Engineer: The surface this minibinder covers is a patch of strands, loops and short helical stretches on a transposase from the Terrabacteria group.

The target is: MTLPDLEVERVQRCCVAGVLDEARHKVRVQCDIAARHLTITERGPPWREDLGPDWTNFPIARLRYTTATKTWTLYWRDRNQRFHRYYLLKPSSHIQDLLTEIHNDPTGIFWG

The 67-residue starting binder is: QKASKKQLKMAFRLARQAMFEILKKLPGDPRDLFLEAVEDQVPDSIKKNLSDKDIDKLFKKVIDYFQ

In silico complex, binder last:
Amino acid sequence: MTLPDLEVERVQRCCVAGVLDEARHKVRVQCDIAARHLTITERGPPWREDLGPDWTNFPIARLRYTTATKTWTLYWRDRNQRFHRYYLLKPSSHIQDLLTEIHNDPTGIFWG
Amino acid sequence: QKASKKQLKMAFRLARQAMFEILKKLPGDPRDLFLEAVEDQVPDSIKKNLSDKDIDKLFKKVIDYFQ
Repeated sequence: MTLPDLEVERVQRCCVAGVLDEARHKVRVQCDIAARHLTITERGPPWREDLGPDWTNFPIARLRYTTATKTWTLYWRDRNQRFHRYYLLKPSSHIQDLLTEIHNDPTGIFWG
Repeated sequence: QKASKKQLKMAFRLARQAMFEILKKLPGDPRDLFLEAVEDQVPDSIKKNLSDKDIDKLFKKVIDYFQ
């Protein structure tokens, strides 16, 4: 595993932030772990028969780890499903800086 | 009763997520699809607090997000 374990665990704990108790049956926030990045994804159960049985998949943010600098870089996803670097926050060696920015969402680009 | 700021944000997130799949896959009038998404995906405890103005603002916000 190339990602720092303690920081990965912190993201996993924060994935439920902002979900009201009454909405927990309609949305899950999960952390998808890859070799060099974490992706925060909103998912909901299927709700129409013509959309099929799969849970929905709506990526919100990506946190990319750069091993050489030991820093995390925050990305956002545009309406065409492409990730772009979030320039309002410089890369940080502390993943909490990224989580705080995602939570506060000053531009509305993550949560609306 | 008026929806809280947190309830309005949650309603937006649920409708946006639902509409993302619909607008990619299904034809139909966007407003009708949006109203169905709100009915099915937004909890009753939140829907009870949404005024007609709230619904119109949410619709515009969701459609603007995808345009």

Analyst: The binder lays its first helix across that patch, flanked by its other helices. All structures and binding outcomes here are computed predictions, with no measurements behind them. Each round is compared with the working design, the best so far.

Engineer: Does K9H+E36D+I46K undermine what the starting design does well?

Analyst: Yes, predicted binding weakens, and the variant has no reliable pose. Binder Glu36 had a salt bridge to target Arg48, which the shorter aspartate may struggle to reach, but the other replacements could share the blame.

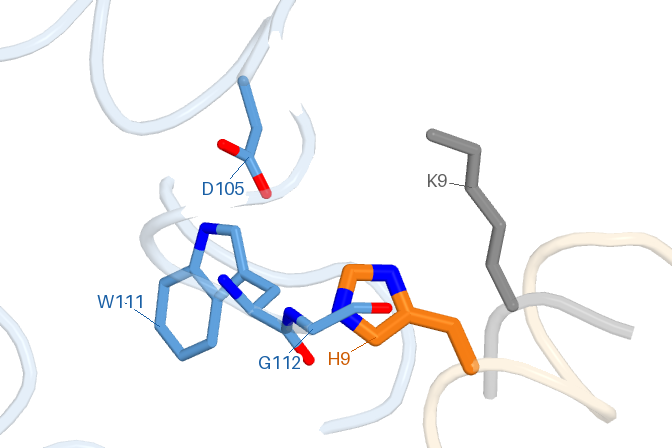
K9H beside target Asp105, Trp111 and Gly112, with the old side chain gray, the new one orange and target residues blue. Only one of the repeated predictions is pictured each time, with dashes for its possible hydrogen bonds; the text counts only contacts that most of the models share.

Engineer: Is M10L+Q17E+A18P likely to strengthen binding?

Analyst: No, it is predicted to weaken it, with the placement uncertain. Proline may distort the first helix where it meets target Trp47, and the new glutamate could repel target Glu42.

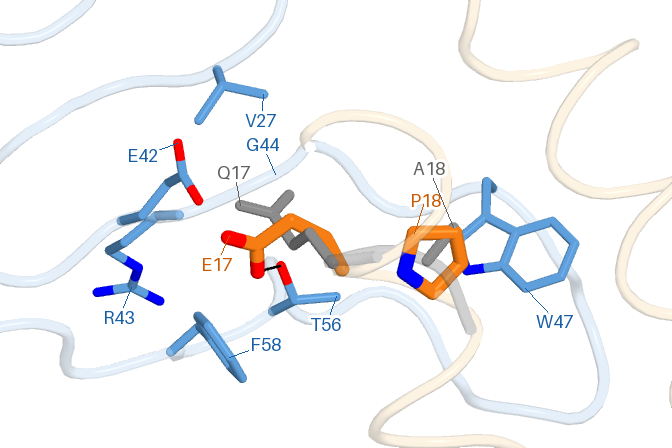
Q17E+A18P near target Glu42, Trp47 and Thr56.

Engineer: What consequence does Q7R+R16G+I46R have?

Analyst: Modelled binding becomes weaker, and no clear pose emerges. Binder Arg16 lay against target Phe58 and hydrogen-bonded to the target's Phe110 backbone. Glycine removes that side chain and may also loosen the helix.

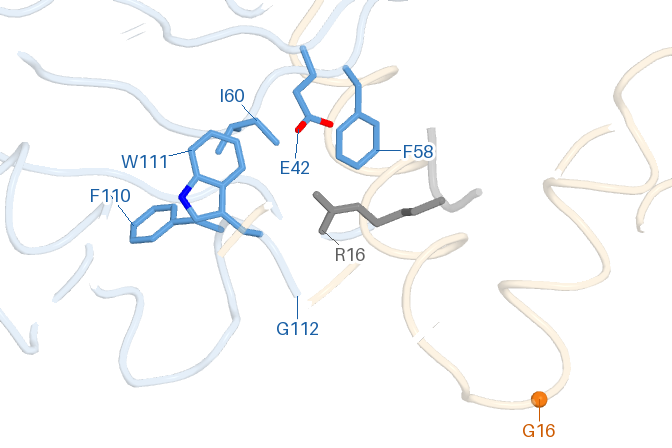
R16G, overlaid on the earlier pose, near target Phe58 and Phe110.

Engineer: I need something at least as good as the working design. Does K9T+P43T+I46K clear that bar?

Analyst: No, it is predicted to fall short. Binder Pro43 and Ile46 both rested on target Glu22. Replacing them may unsettle that edge, though there is no dependable pose to confirm it.

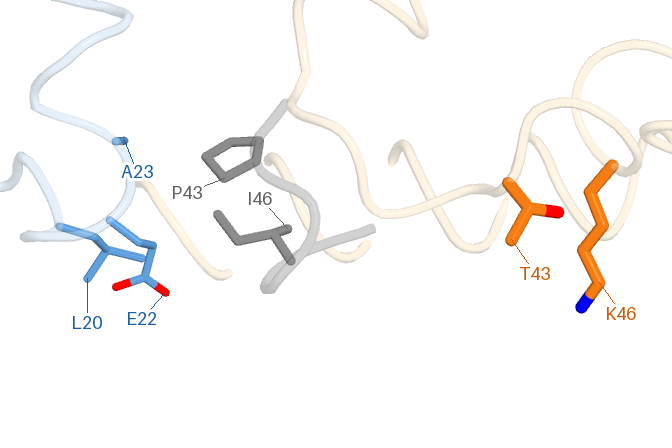
P43T+I46K, overlaid on the earlier pose, near target Glu22 and Ala23.

Engineer: E21V+K24T+E36Y: good idea or bad idea?

Analyst: Neither, really. Predicted binding holds about steady, so the starting design stays. Binder Tyr36 still covers target Trp47 and trades the salt bridge to target Arg48 for a hydrogen bond. Binder position 21 shifts from target Thr56 to Leu51, while position 24 makes no consistent contact.

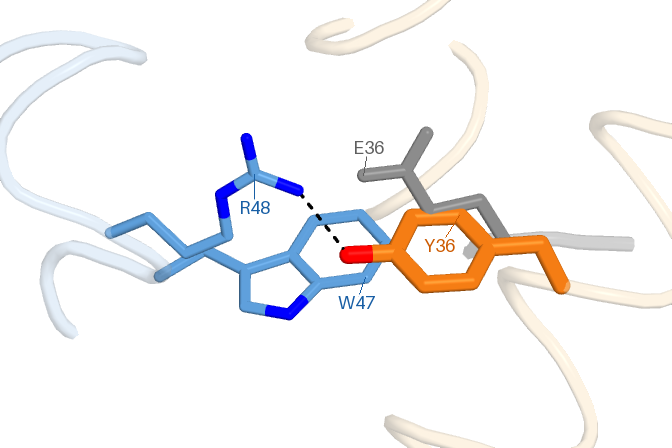
E36Y beside target Trp47 and Arg48.

Engineer: Does L14Q+Q17A+S45N undermine the working design?

Analyst: Yes, computed binding drops, leaving the pose unresolved. Binder Leu14 touched target Lys26 and Val27, and binder Gln17 reached target Glu42, Arg43 and Thr56. Making one polar and the other small plausibly thins that packing.

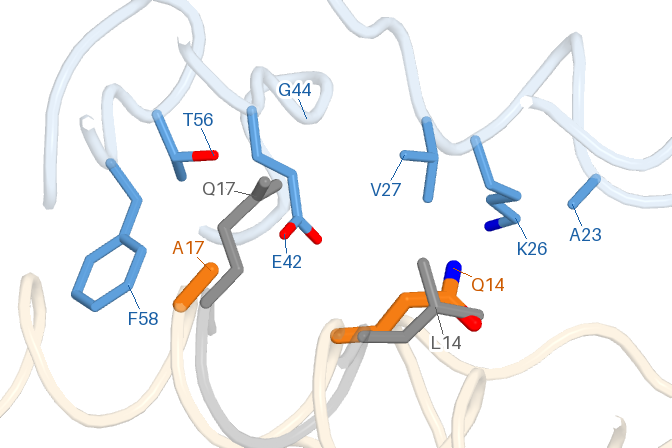
L14Q+Q17A near target Lys26, Val27, Glu42 and Thr56.

Engineer: Is R16H+L26V+Y65F likely to strengthen binding?

Analyst: No, weaker binding is expected, with no trustworthy placement. Histidine may miss the target Phe110 backbone that arginine reached, and valine may not span the gap to target Asp50 and Leu51.

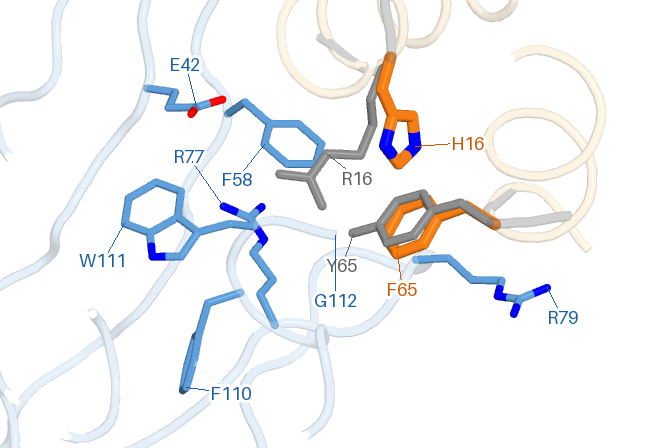
R16H+Y65F, overlaid on the earlier pose, near target Phe58 and Phe110.

Engineer: What does R13Q+R16Q+I22L do to binding?

Analyst: It becomes weaker in the prediction, and the pose is uncertain. Binder Arg13 formed a salt bridge with target Glu42, so removing two positive charges near that acid is a plausible cause.

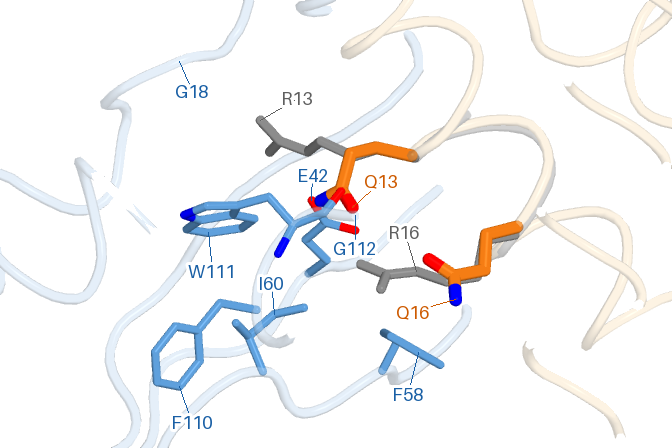
R13Q+R16Q, overlaid on the earlier pose, near target Gly18, Glu42 and Phe110.

Engineer: Does R13F+I22Q+D40I at least match the working design?

Analyst: No, it falls short in predicted binding, and the starting design remains. The new contacts are unclear, but phenylalanine can reproduce neither arginine's salt bridge nor its hydrogen bond to the target's Gly18 backbone.

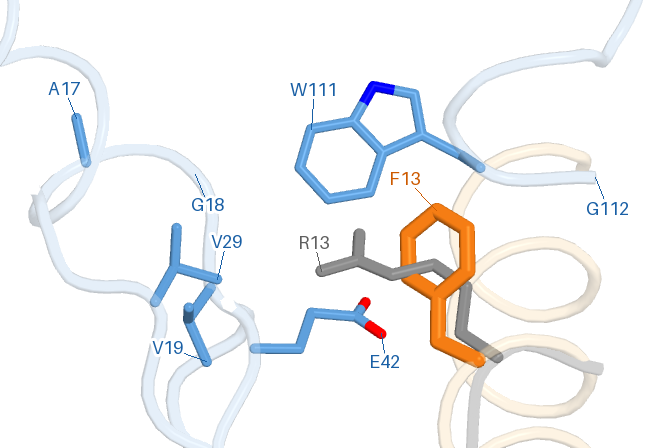
R13F near target Gly18, Glu42 and Trp111.

Engineer: Q17L: good idea or bad idea?

Analyst: Good idea: predicted affinity rises sharply, and this becomes the working design. Binder Leu17 gives up glutamine's hydrogen bond to target Thr56, still touches target Thr56 and Glu42, and adds target Val27 and Phe58. Those nonpolar neighbours probably suit a hydrocarbon side chain better than an amide, which is costly to bury away from water.

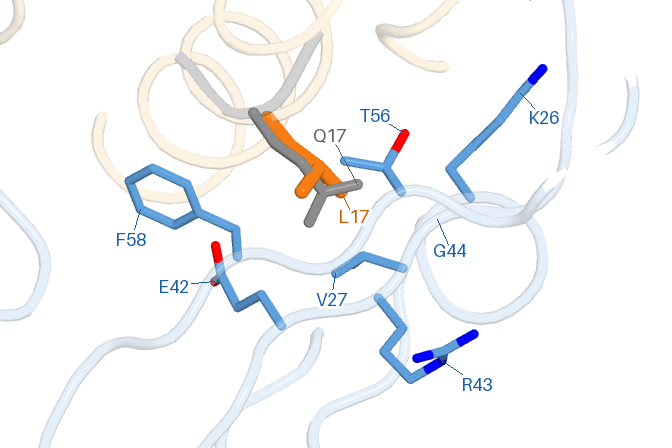
Q17L among target Val27, Glu42, Thr56 and Phe58.

Engineer: Does L14E+D40T+Y65E undermine what that design does well?

Analyst: Yes, predicted binding falls steeply, with no settled pose. Binder Leu14 and Tyr65 covered target Val27 and Phe58 respectively, and charged glutamates are probably poor partners for those hydrophobic surfaces.

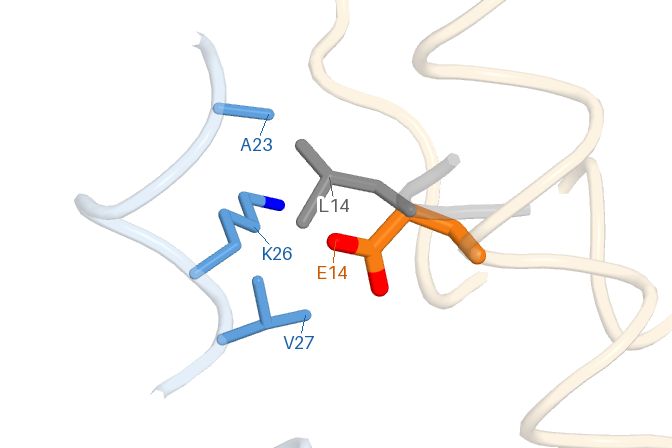
L14E near target Ala23, Lys26 and Val27.

Engineer: Is F12Y+L14I+D40K likely to strengthen binding?

Analyst: Yes, stronger binding is predicted, and all three carry forward. Binder Tyr12 keeps target Trp111 and Gly112, binder Ile14 keeps target Val27, and binder Lys40 keeps target Trp47, though the latter two lose contact with target Lys26. Binder Leu17 gains target Arg43 and Gly44, suggesting a closer fit, but no single replacement can be credited.

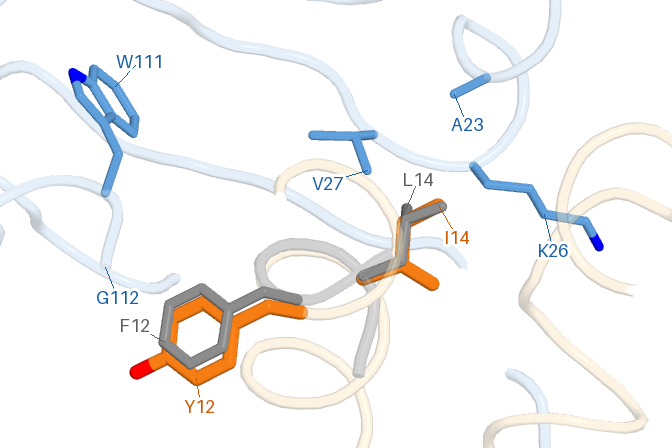
F12Y+L14I near target Val27, Trp111 and Gly112.

Engineer: What consequence does K9R+F20R+A37R have?

Analyst: Essentially none for modelled binding, so the working design stays. Binder Arg9 settles against target Trp111, and binder Arg37 retains target Trp47. Binder Arg20 hydrogen-bonds to the target's Arg79 backbone, but leaves target Phe58 and approaches positively charged target Arg77. Gains and costs may cancel.

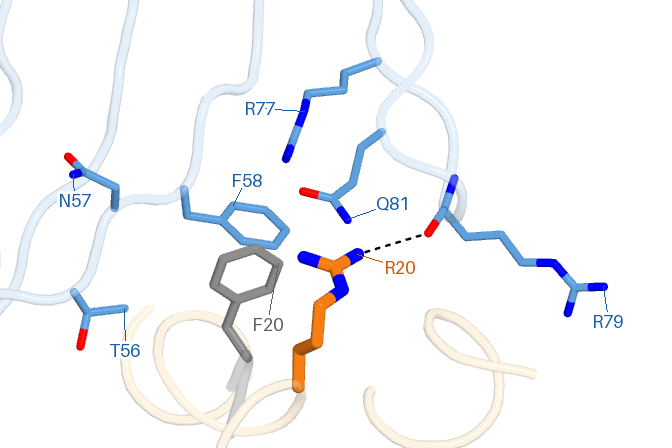
F20R near target Phe58, Arg77, Arg79 and Gln81.

Engineer: Does R13M clear the bar set by the working design?

Analyst: No, it is predicted to fall short. Methionine still touches target Glu42 and Trp111, but loses the salt bridge and the hydrogen bond to target Gly18. As the only replacement, it suggests that arginine's charged tip supplies something packing alone cannot.

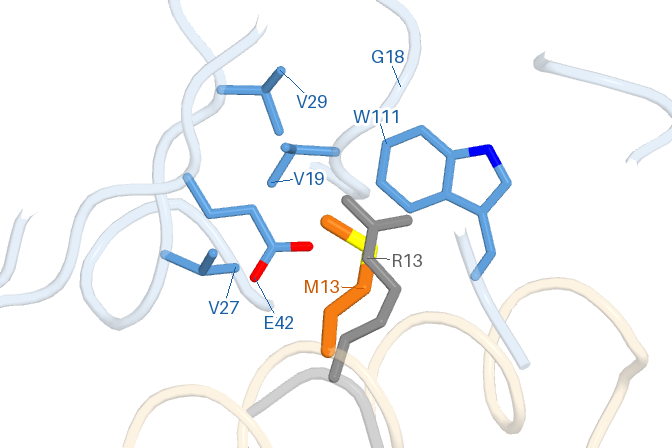
R13M near target Gly18, Glu42 and Trp111.

Engineer: R13I+L26V+L33V: good or bad for binding?

Analyst: Bad; computed binding drops. Binder Ile13 forfeits the same polar interactions as methionine. The shorter binder Val26 also loses leucine's hold on target Arg48, Asp50 and Leu51, while binder position 33 stays peripheral.

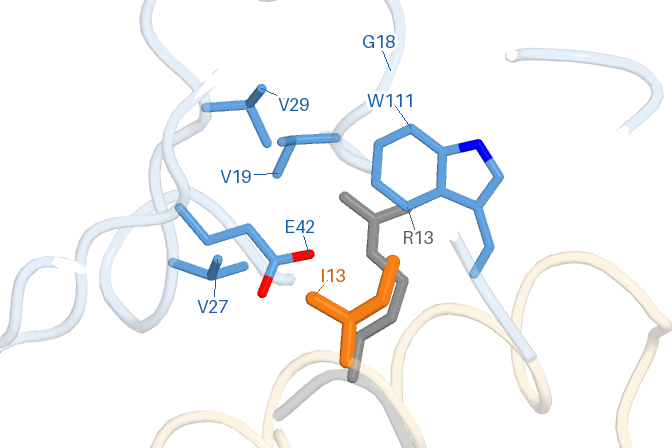
R13I near target Gly18, Glu42 and Trp111.

Engineer: Does Y12N+I22E+D64Y undermine the working design?

Analyst: Yes, binding is expected to weaken. Binder Asn12 exchanges aromatic packing for a hydrogen bond to the target's Trp111 backbone, and binder Glu22 loses target Trp47. Binder Tyr64 now leans on target Arg79, apparently without making up the difference.

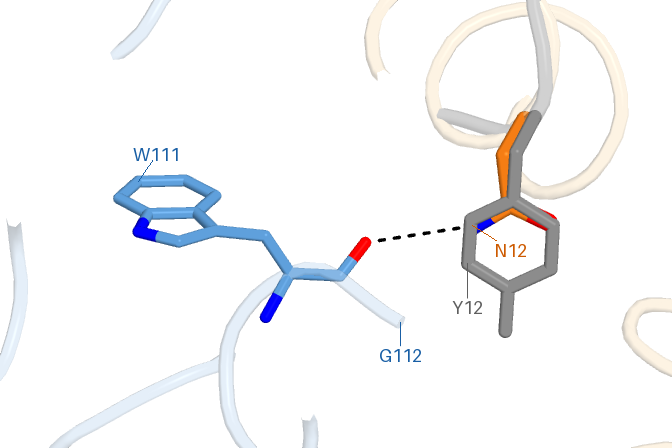
Y12N beside target Trp111 and Gly112.

Engineer: Is K9Y+M10S+Y65D likely to strengthen binding?

Analyst: No, it is predicted to weaken it greatly. Binder Met10 covered target Val19, Leu20 and Ala23, a patch serine only grazes, and binder Asp65 loses target Phe58. Uncovering both hydrophobic areas probably outweighs binder Tyr9's contact with target Trp111.

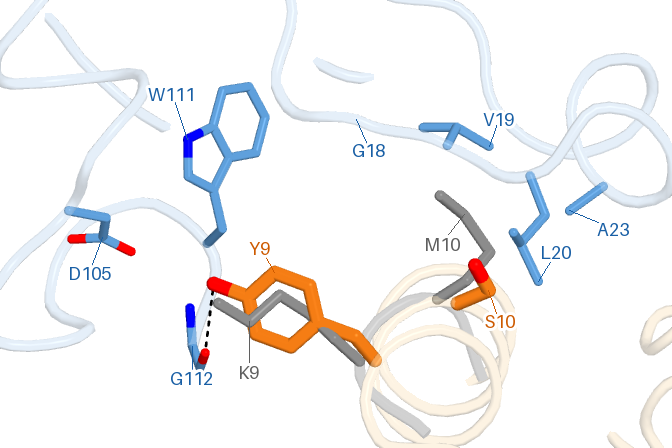
K9Y+M10S near target Val19, Leu20, Ala23 and Trp111.

Engineer: What does M10L+F20Y+Q41M do to binding?

Analyst: Predicted binding becomes weaker. Binder Tyr20 adds hydrogen bonds to target Arg77 and Gln81, but binder Leu10 loses target Val19 and Leu20. Hydrogen bonds from binder positions 41 and 13 to target Lys26 and Gly18 also disappear, so the losses may dominate.

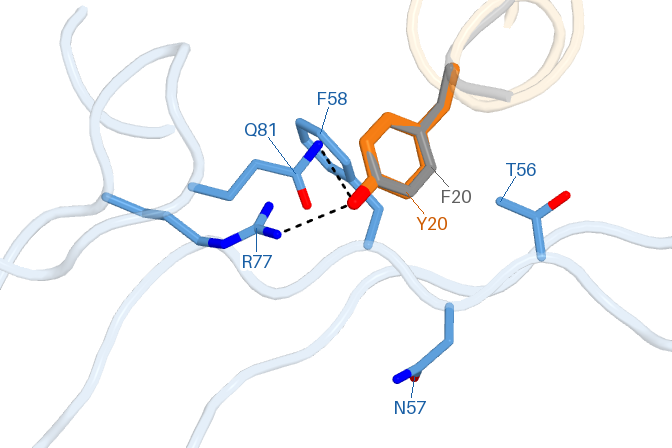
F20Y near target Phe58, Arg77 and Gln81.

Engineer: Is F20H+I22G+F66E at least as good as the working design?

Analyst: Yes, it surpasses it in predicted binding and is kept. Binder His20 retains target Thr56 and Phe58, while binder Gly22 and Glu66 only brush the target. Binder Leu26 gains contact with target Trp47, and binder Lys40 hydrogen-bonds to that residue's backbone. Glycine might make room for this, but the replacements' own contacts do not explain the gain.

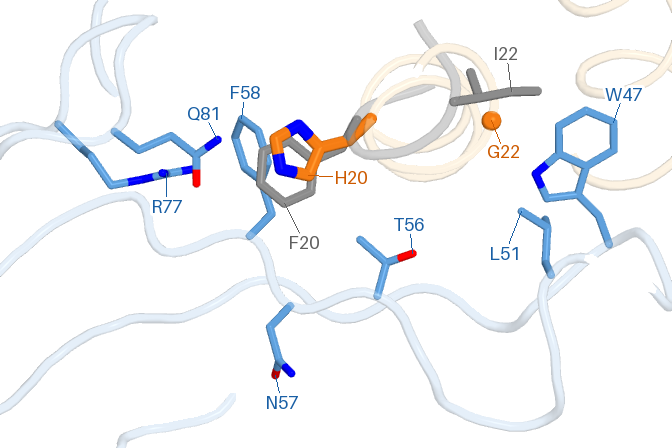
F20H+I22G near target Trp47, Leu51, Thr56 and Phe58.

Engineer: Which design is best overall?

Analyst: The one carrying F12Y+L14I+Q17L+F20H+I22G+D40K+F66E, which has a confidently modelled interface and is predicted to bind far better than the start.

Its sequence is: QKASKKQLKMAYRIARLAMHEGLKKLPGDPRDLFLEAVEKQVPDSIKKNLSDKDIDKLFKKVIDYEQ

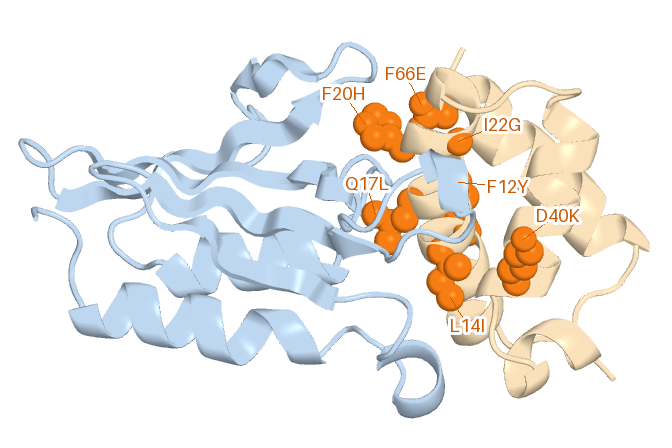
The final complex, with the target pale blue, the binder pale orange and side chains that differ from the start as orange spheres.

Engineer: What does this target want from a binder?

Analyst: The predictions favor a first helix that combines hydrophobic packing with well-placed positive charge. The clearest evidence is for binder Leu17 against target Val27 and Phe58, and binder Arg13 linking target Glu42 and the Gly18 backbone.

Grouped replacements give less certain support for other binder positions: Met10 on target Val19 and Leu20, an aromatic ring at 12 on target Trp111, a branched hydrophobe at 14 on target Val27, and Arg16 and Tyr65 around target Phe58. Binder positions 20, 22 and 36 appear to accept some quite different side chains, with several binder residues sharing the cover of target Trp47.

The predictions argue against removing the arginines at binder 13 and 16, putting acids at 14 or 65, or shrinking 10 or 12 to small polar residues. They also disfavor trading established packing for extra hydrogen bonds.